Nanobody design against azurin from Methylobacillus flagellatus

The nanobody covers a patch of azurin where loops expose phenylalanine and methionine side chains, bordered by a helical stretch with polar and charged residues. All structures and binding effects described here are computed predictions, not measurements.

Target sequence: ASNCEVNVSAGDSMAFNTRSIDIPKSCKEFTVNFAHTGTASKAGMGHNWVLARSADVNDLAKAGVEAGIDKNFIPPNDPRVLAYTPLVGGGEKTSVTFKPSILKDGESYSFYCSFAFHSFMMRGTVKLVD

Starting binder: EVQLVESGGGLVQPGGSLTLSCAASGFTSNLFFYAWYRQAPGKKRELVAGIFDDGKKAYMDSVKGRFTISRDNAKNSVYLQMNSLRAEDTAVYYCATVRDGDPSGPDADILLWGQGTLVTVSS

A model of the two together, with the target as the first chain:
């Protein structure tokens, strides 16, 4: 239903439009629709939406620099990456659908942008809610 | 408390070079990363380059091949070597980092900023 979906955006100011996302536990699937609202290119100001445990974000961000833009700055086949969208540039949109059952009550989860060094300004929380 | 002090800005002709320095103090361990940002008049602050504690680094496209970021962990300093400067590189340059240790929590906007150093590229 509509509460199992969220619209997230980020533009050339390197900021998401929200710092928190609540996911109802009733959702069998949850969809993040992501839009780059700026005009800058993917290569210079690419953005995406990546889901991970909060404790893993900084290590994933570092590993992502090594993986490079061709791999969306995401280490390939890394189980710490729970869901992700590809990188997009200005005016582009993308989405990802995942099962909220991969998230556990009592654990801390974050979303972030994996583009090199963006995660320190571009991150927020993800929570399961009743 | 971590404090950052930038230096090395100035007036330079197109094609010239400058080295920016940023000294960090007030911490007990290596900082996880340093980054250089810049803000031109009337524009938003943008990431120029960043470097992690293990030396992994990245640059914005427009400065690749012209700028080099480096760090000296013994001196708690980060540097930006800027070569082949262009008028579009004119900006206030800011050093940024995170507080001591590895900030692994869900907290956003954990950056600490220096006061900035002005770089003017003009004939």
């Amino acid at each position: 239903a509509s509460n199992c979906e969220v619209n997230v955006s980020a533009g050339d100011s390197m900021a998401f439009n929200t710092r928190s996302i609540d996911i109802p536990k009733s959702c069998k699937e949850f969809t993040v629709n992501f839009a780059h609202t700026g005009t800058a290119s993917k290569a210079g100001m690419g953005h995406n939406w990546v889901l991970a445990r909060s404790a893993d974000v900084n290590d994933l961000a570092k590993a992502g620099v090594e993986a490079g833009i061709d791999k969306n700055f995401i280490p390939p086949n890394d189980p710490r990456v729970l869901a992700y969208t590809p990188l997009v540039g200005g005016g582009e949109k993308t989405s990802v659908t995942f099962k909220p059952s991969i998230l556990k009550d009592g654990e801390s989860y974050s979303f972030y942008c994996s583009f090199a060094f963006h995660s320190f300004m571009m991150r927020g929380t993800v929570k399961l809610v009743d | 408390e971590v404090q950052l002090v930038e230096s090395g800005g100035g007036l330079v002709q197109p094609g010239g070079s400058l080295t920016l320095s940023c000294a960090a103090s007030g911490f007990t361990s290596n900082l996880f990363f340093y980054a250089w940002y810049r803000q031109a008049p009337g524009k938003k602050r943008e990431l120029v380059a960043g470097i992690f504690d293990d030396g992994k680094k990245a640059y914005m496209d427009s400065v690749k091949g012209r700028f080099t970021i480096s760090r000296d962990n013994a001196k708690n300093s980060v540097y930006l070597q800027m070569n082949s400067l262009r008028a579009e590189d004119t900006a206030v340059y800011y050093c940024a980092t995170v507080r001591d240790g590895d900030p692994s929590g869900p907290d956003a906007d954990i950056l600490l900023w220096g006061q900035g150093t002005l770089v003017t590229v003009s004939s």

Numbering is sequential along each chain and follows no antibody scheme. At the start, binder F32, F33, L47, F52, A58, V98 and L111 cover target F117, F120 and M121 between them. Binder D53, K56 and D109 form salt bridges with target K62, E66 and R19, respectively. Each variant is made from and compared with the baseline, the best design so far.

1. For A108D, computed binding to the target is about the same. In CDR3, alanine only grazes target R19 and R123, while aspartate lies against R19 and forms a salt bridge. The new ion pair may only just repay the cost of shedding water. The starting design remains the baseline.

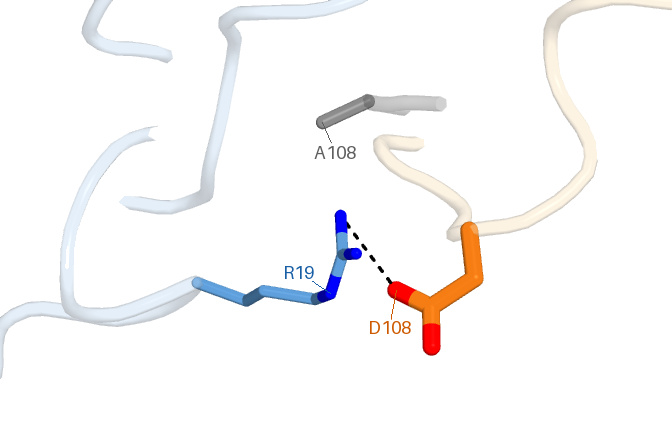
A108D beside target R19, with the old binder overlaid on the new pose, the old side chain gray, the new one orange and the target residue blue. The close-ups each come from a single predicted structure, whose polar contacts are dashed; a bond that most other predictions lack is treated as absent in the text.

2. With S104N, predicted binding improves on the baseline. This CDR3 serine skims target S54, A55 and N58, and asparagine skims only N58, so local contacts do not explain the gain. It may come from adjustments elsewhere, as binder Y37, K44 and D54 pick up target M14, D12 and K62. S104N is carried forward.

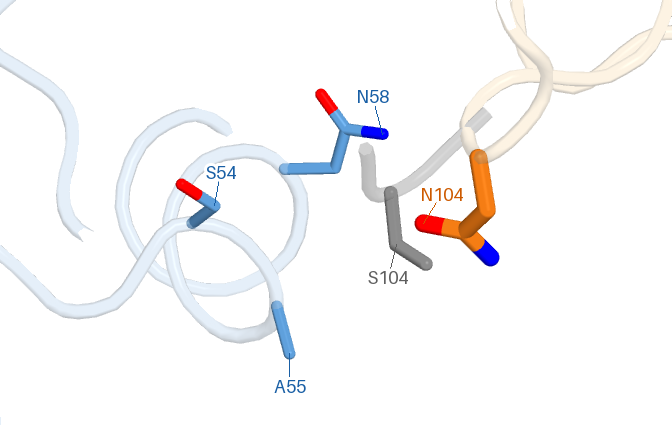
S104N with target S54, A55 and N58.

3. F32L moves predicted binding downward. The CDR1 phenylalanine reaches target N58, K62 and F120, whereas leucine keeps only N58. Binder F33 also leaves target F117, and binder D109 loses its salt bridge to target R19. Leucine seems to give up these contacts without gaining enough in return, and it is dropped.

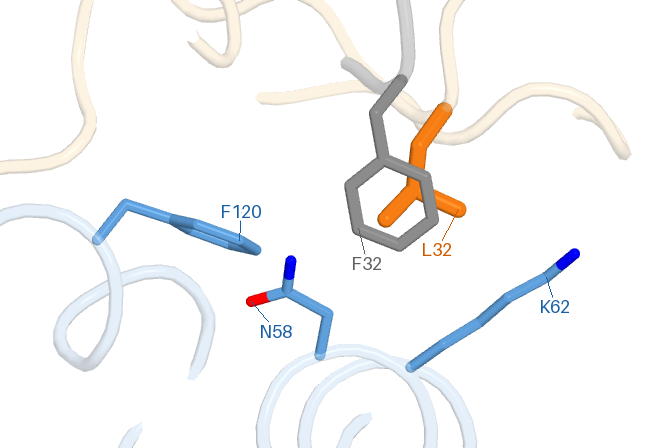
F32L with target N58, K62 and F120.

4. Computed binding for D53Y is far weaker. The CDR2 aspartate pairs with K62 on the target helix, and with tyrosine the binder cannot be placed reliably. Loss of the negative charge, the bulk of the ring or both could be responsible. D53 stays.

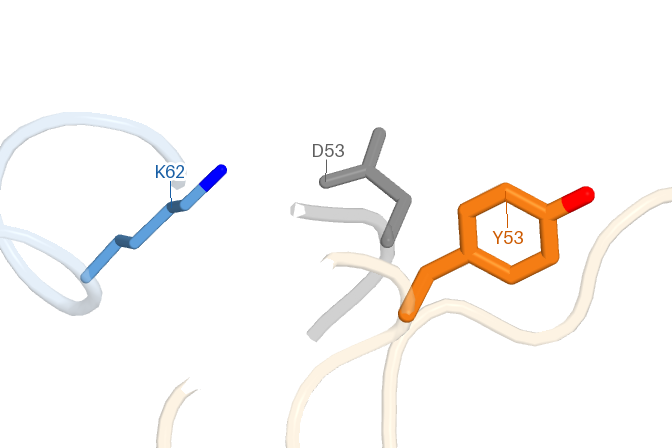
D53Y with target K62.

5. Relative to the baseline, predicted binding deteriorates sharply with F52E/N104L. Binder F52, in CDR2, rests against target K62, V65, F117 and F120, while binder N104 only brushes target N58. The variant yields no dependable model of the complex, and this result alone cannot separate the two swaps. Neither is kept.

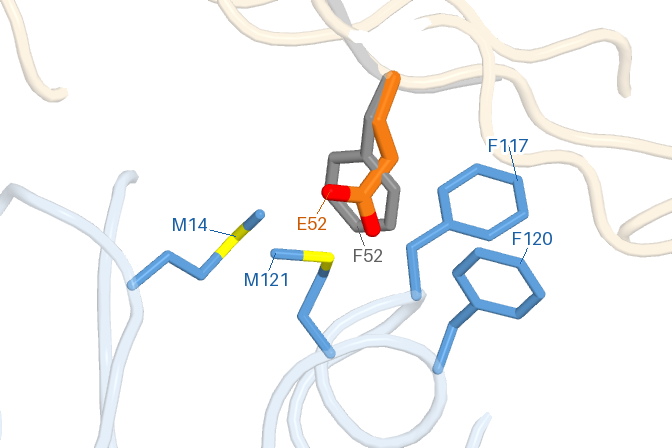
F52E from the double swap, with the old binder overlaid on the new pose and target M14, F117, F120 and M121 drawn.

6. F52E alone sends predicted binding steeply downward, again with no reliable placement. N104L is therefore not needed for a loss of this size. In this baseline, the binder probably depends on the ring to link the target's helix and aromatic patch, a job for which a charged carboxylate is poorly suited. F52 is retained.

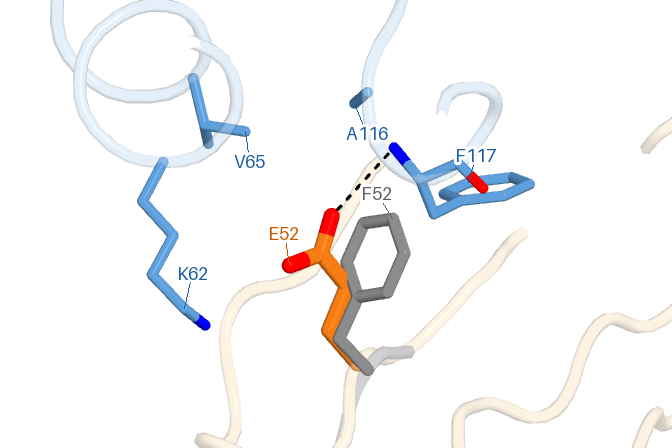
F52E with target K62, V65, A116 and F117, the old binder overlaid on the new pose.

7. P103S is computed to bind far more weakly. The CDR3 proline makes a backbone hydrogen bond to target N58. Serine keeps it and adds hydrogen bonds to target N58 and R123, while binder F32 and D54 lose packing against target N58 and K62. These changes do not readily explain so large a loss, but they show that extra hydrogen bonds need not help. The swap is discarded.

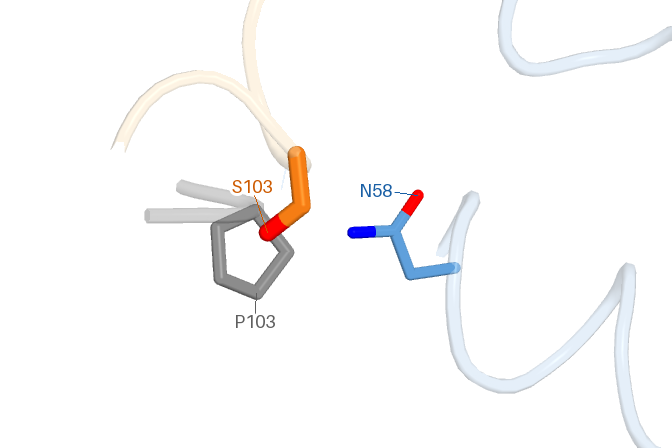
P103S with target N58.

8. With P103H, predicted binding stays about level with the baseline. Histidine trades the backbone hydrogen bond for glancing contact with target N58 and R123, while neighboring binder N104 gains packing and a hydrogen bond to the backbone of target A55. That may compensate. Proline is evidently not the only residue tolerated here, though the baseline keeps it.

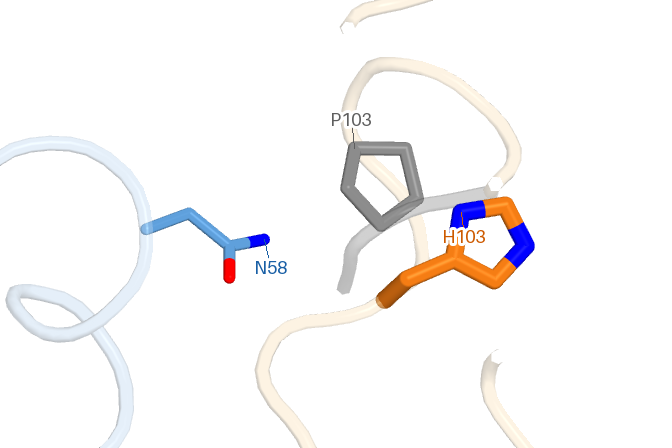
P103H with target N58.

9. For A58V, the predicted direction of binding is sharply downward. The CDR2 alanine sits against target F117, and valine also reaches target V65, F73 and A116. Meanwhile binder F32 and P103 lose their hold on target N58. The branched side chain may act as a wedge that disturbs the fit elsewhere. A58 stays.

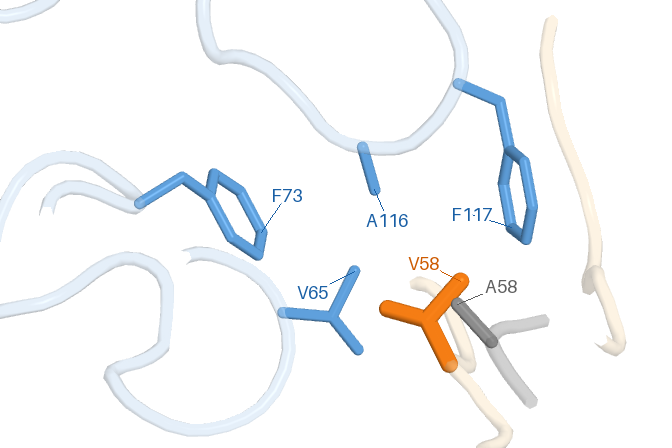
A58V with target V65, F73, A116 and F117.

10. Computed binding for K56N/A108V is probably weaker. In CDR2, asparagine gives up the lysine's packing against target K62 and only grazes V65, E66 and F117. In CDR3, valine presses on target R19, R123 and G124, where alanine had only faint contact with F120 and R123. The binder shifts, and its D54 loses a salt bridge to target K62. Neither swap can be singled out, and both are dropped.

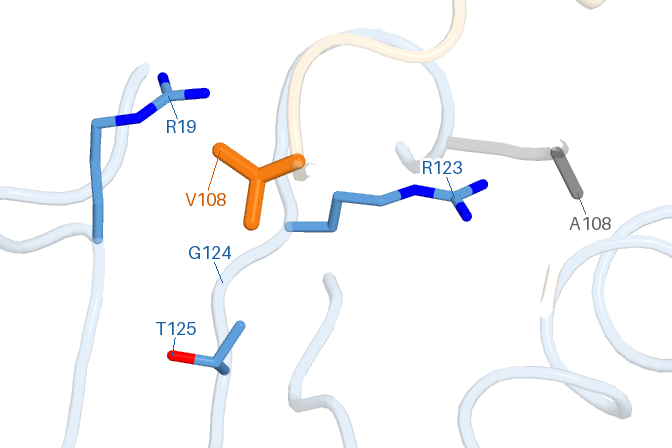
A108V with target R19, R123, G124 and T125, the old binder overlaid on the new pose.

11. Against the baseline, predicted binding deteriorates with I110G. Both residues hardly reach target F120, so the effect is probably indirect, perhaps through a more flexible CDR3. Elsewhere, binder L47 comes off target F117, and the salt bridge from binder D54 to target K62 is lost. I110 is retained.

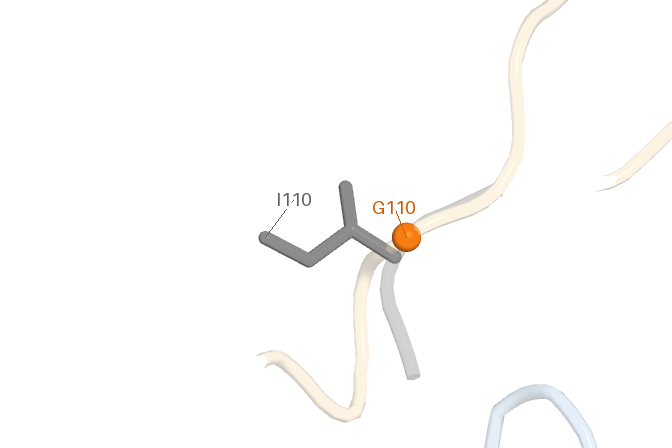
I110G, with no target residue close enough to be drawn.

12. L31P moves predicted binding in no clear direction. Neither leucine nor proline at this CDR1 position makes lasting contact with the target, which plausibly explains why such a different residue is tolerated. The baseline is unchanged.

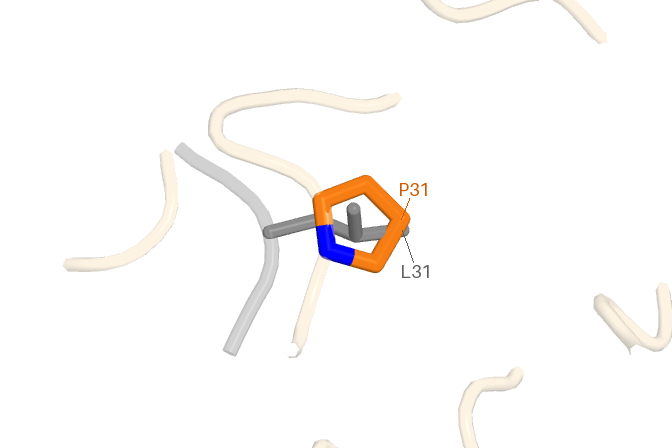
L31P, with no target residue near enough to show.

13. F32P is computed to bind far more tightly. Proline keeps the contact with target F120, releases N58 and K62, and the binder settles into a shifted pose. Its framework residues Y37, K44 and E46 gain target M45, A40 and G44. Since leucine here was unfavorable, simply removing the aromatic ring is not enough. Proline's compact shape and constrained backbone may allow the framework to sit better on the target loops. F32P joins the baseline.

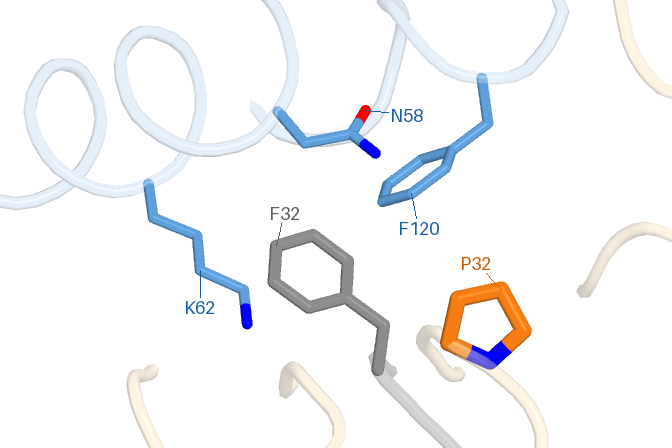
F32P with target N58, K62 and F120.

14. With K57T/D109G, predicted binding improves slightly on the baseline. CDR2 position 57 only skims target V65 before and after. CDR3 position 109 keeps a backbone-to-backbone hydrogen bond with target F120, and the aspartate has already lost its salt bridge to target R19, so its side chain may be dispensable. Binder P103 gains backbone hydrogen bonds to target N58 and R123, and binder N104 bonds to N58. The swaps are not tested separately, and both are carried forward.

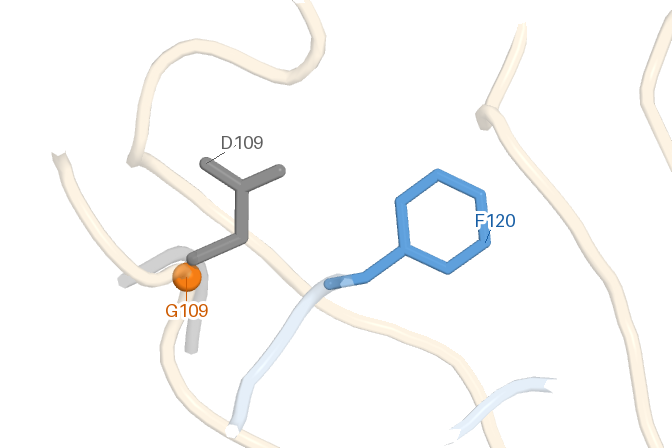
D109G with target F120.

15. F52E/K56T leaves predicted binding about where it is. Glutamate loses the ring's contacts with target V65 and F120, but keeps F117 and forms a salt bridge with K62. Threonine exchanges the lysine's salt bridge to target E66 for a hydrogen bond to K62, and the pose shifts. The contrast with F52E alone could reflect K56T, the swaps adopted since, or both. The baseline stands.

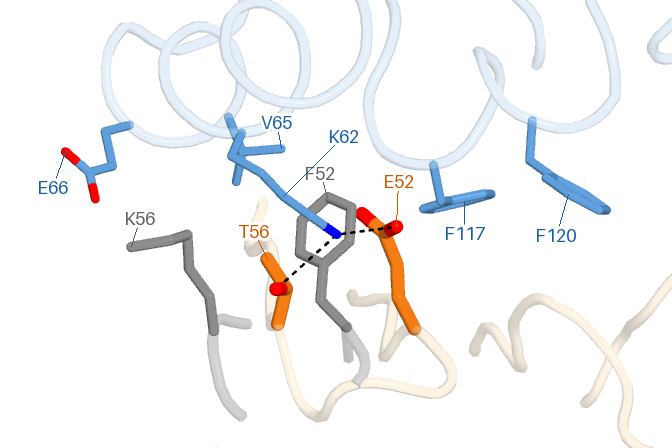
F52E/K56T with target K62, V65, E66, F117 and F120.

The best design overall is F32P/K57T/S104N/D109G, which has a confidently modelled interface and is predicted to bind far better than the start.

Final binder: EVQLVESGGGLVQPGGSLTLSCAASGFTSNLPFYAWYRQAPGKKRELVAGIFDDGKTAYMDSVKGRFTISRDNAKNSVYLQMNSLRAEDTAVYYCATVRDGDPNGPDAGILLWGQGTLVTVSS

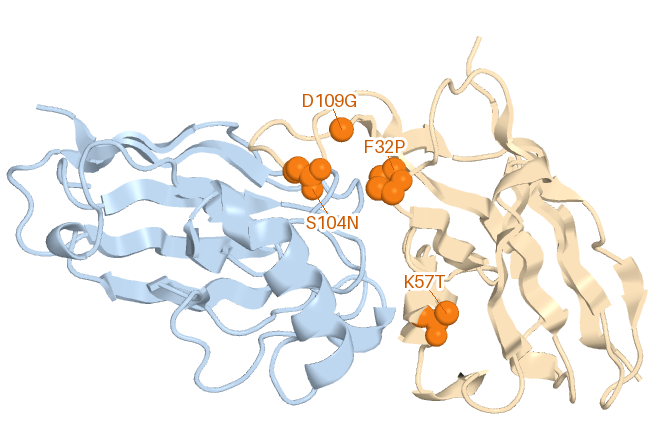
The final complex, with the target pale blue, the binder pale orange and side chains that differ from the start as orange spheres.

The predictions favor a hydrophobic cover over target M14, F117, F120 and M121, supplied by binder P32, F33, Y37, L47, F52, A58, V98, L111 and W113. Along the target helix, they favor complementary charges, with binder D53 and D54 facing K62 and binder K56 facing E66. Proline at binder position 32 brings the largest predicted gain, in a pose where the framework meets the target loop from T39 to M45. CDR3 makes its hydrogen bonds to target N58, F120 and R123 mostly through its backbone, and asparagine is preferred over serine at binder position 104.

In the backgrounds tried, the predictions argue against leucine at binder position 32, tyrosine at 53, valine at 58, serine at 103 and glycine at 110. Phenylalanine is the safer choice at 52, since glutamate is tolerated only alongside other swaps. An added salt bridge, hydrogen bond or packing contact does not by itself raise predicted binding, so each is best judged together with what the rest of the interface gives up.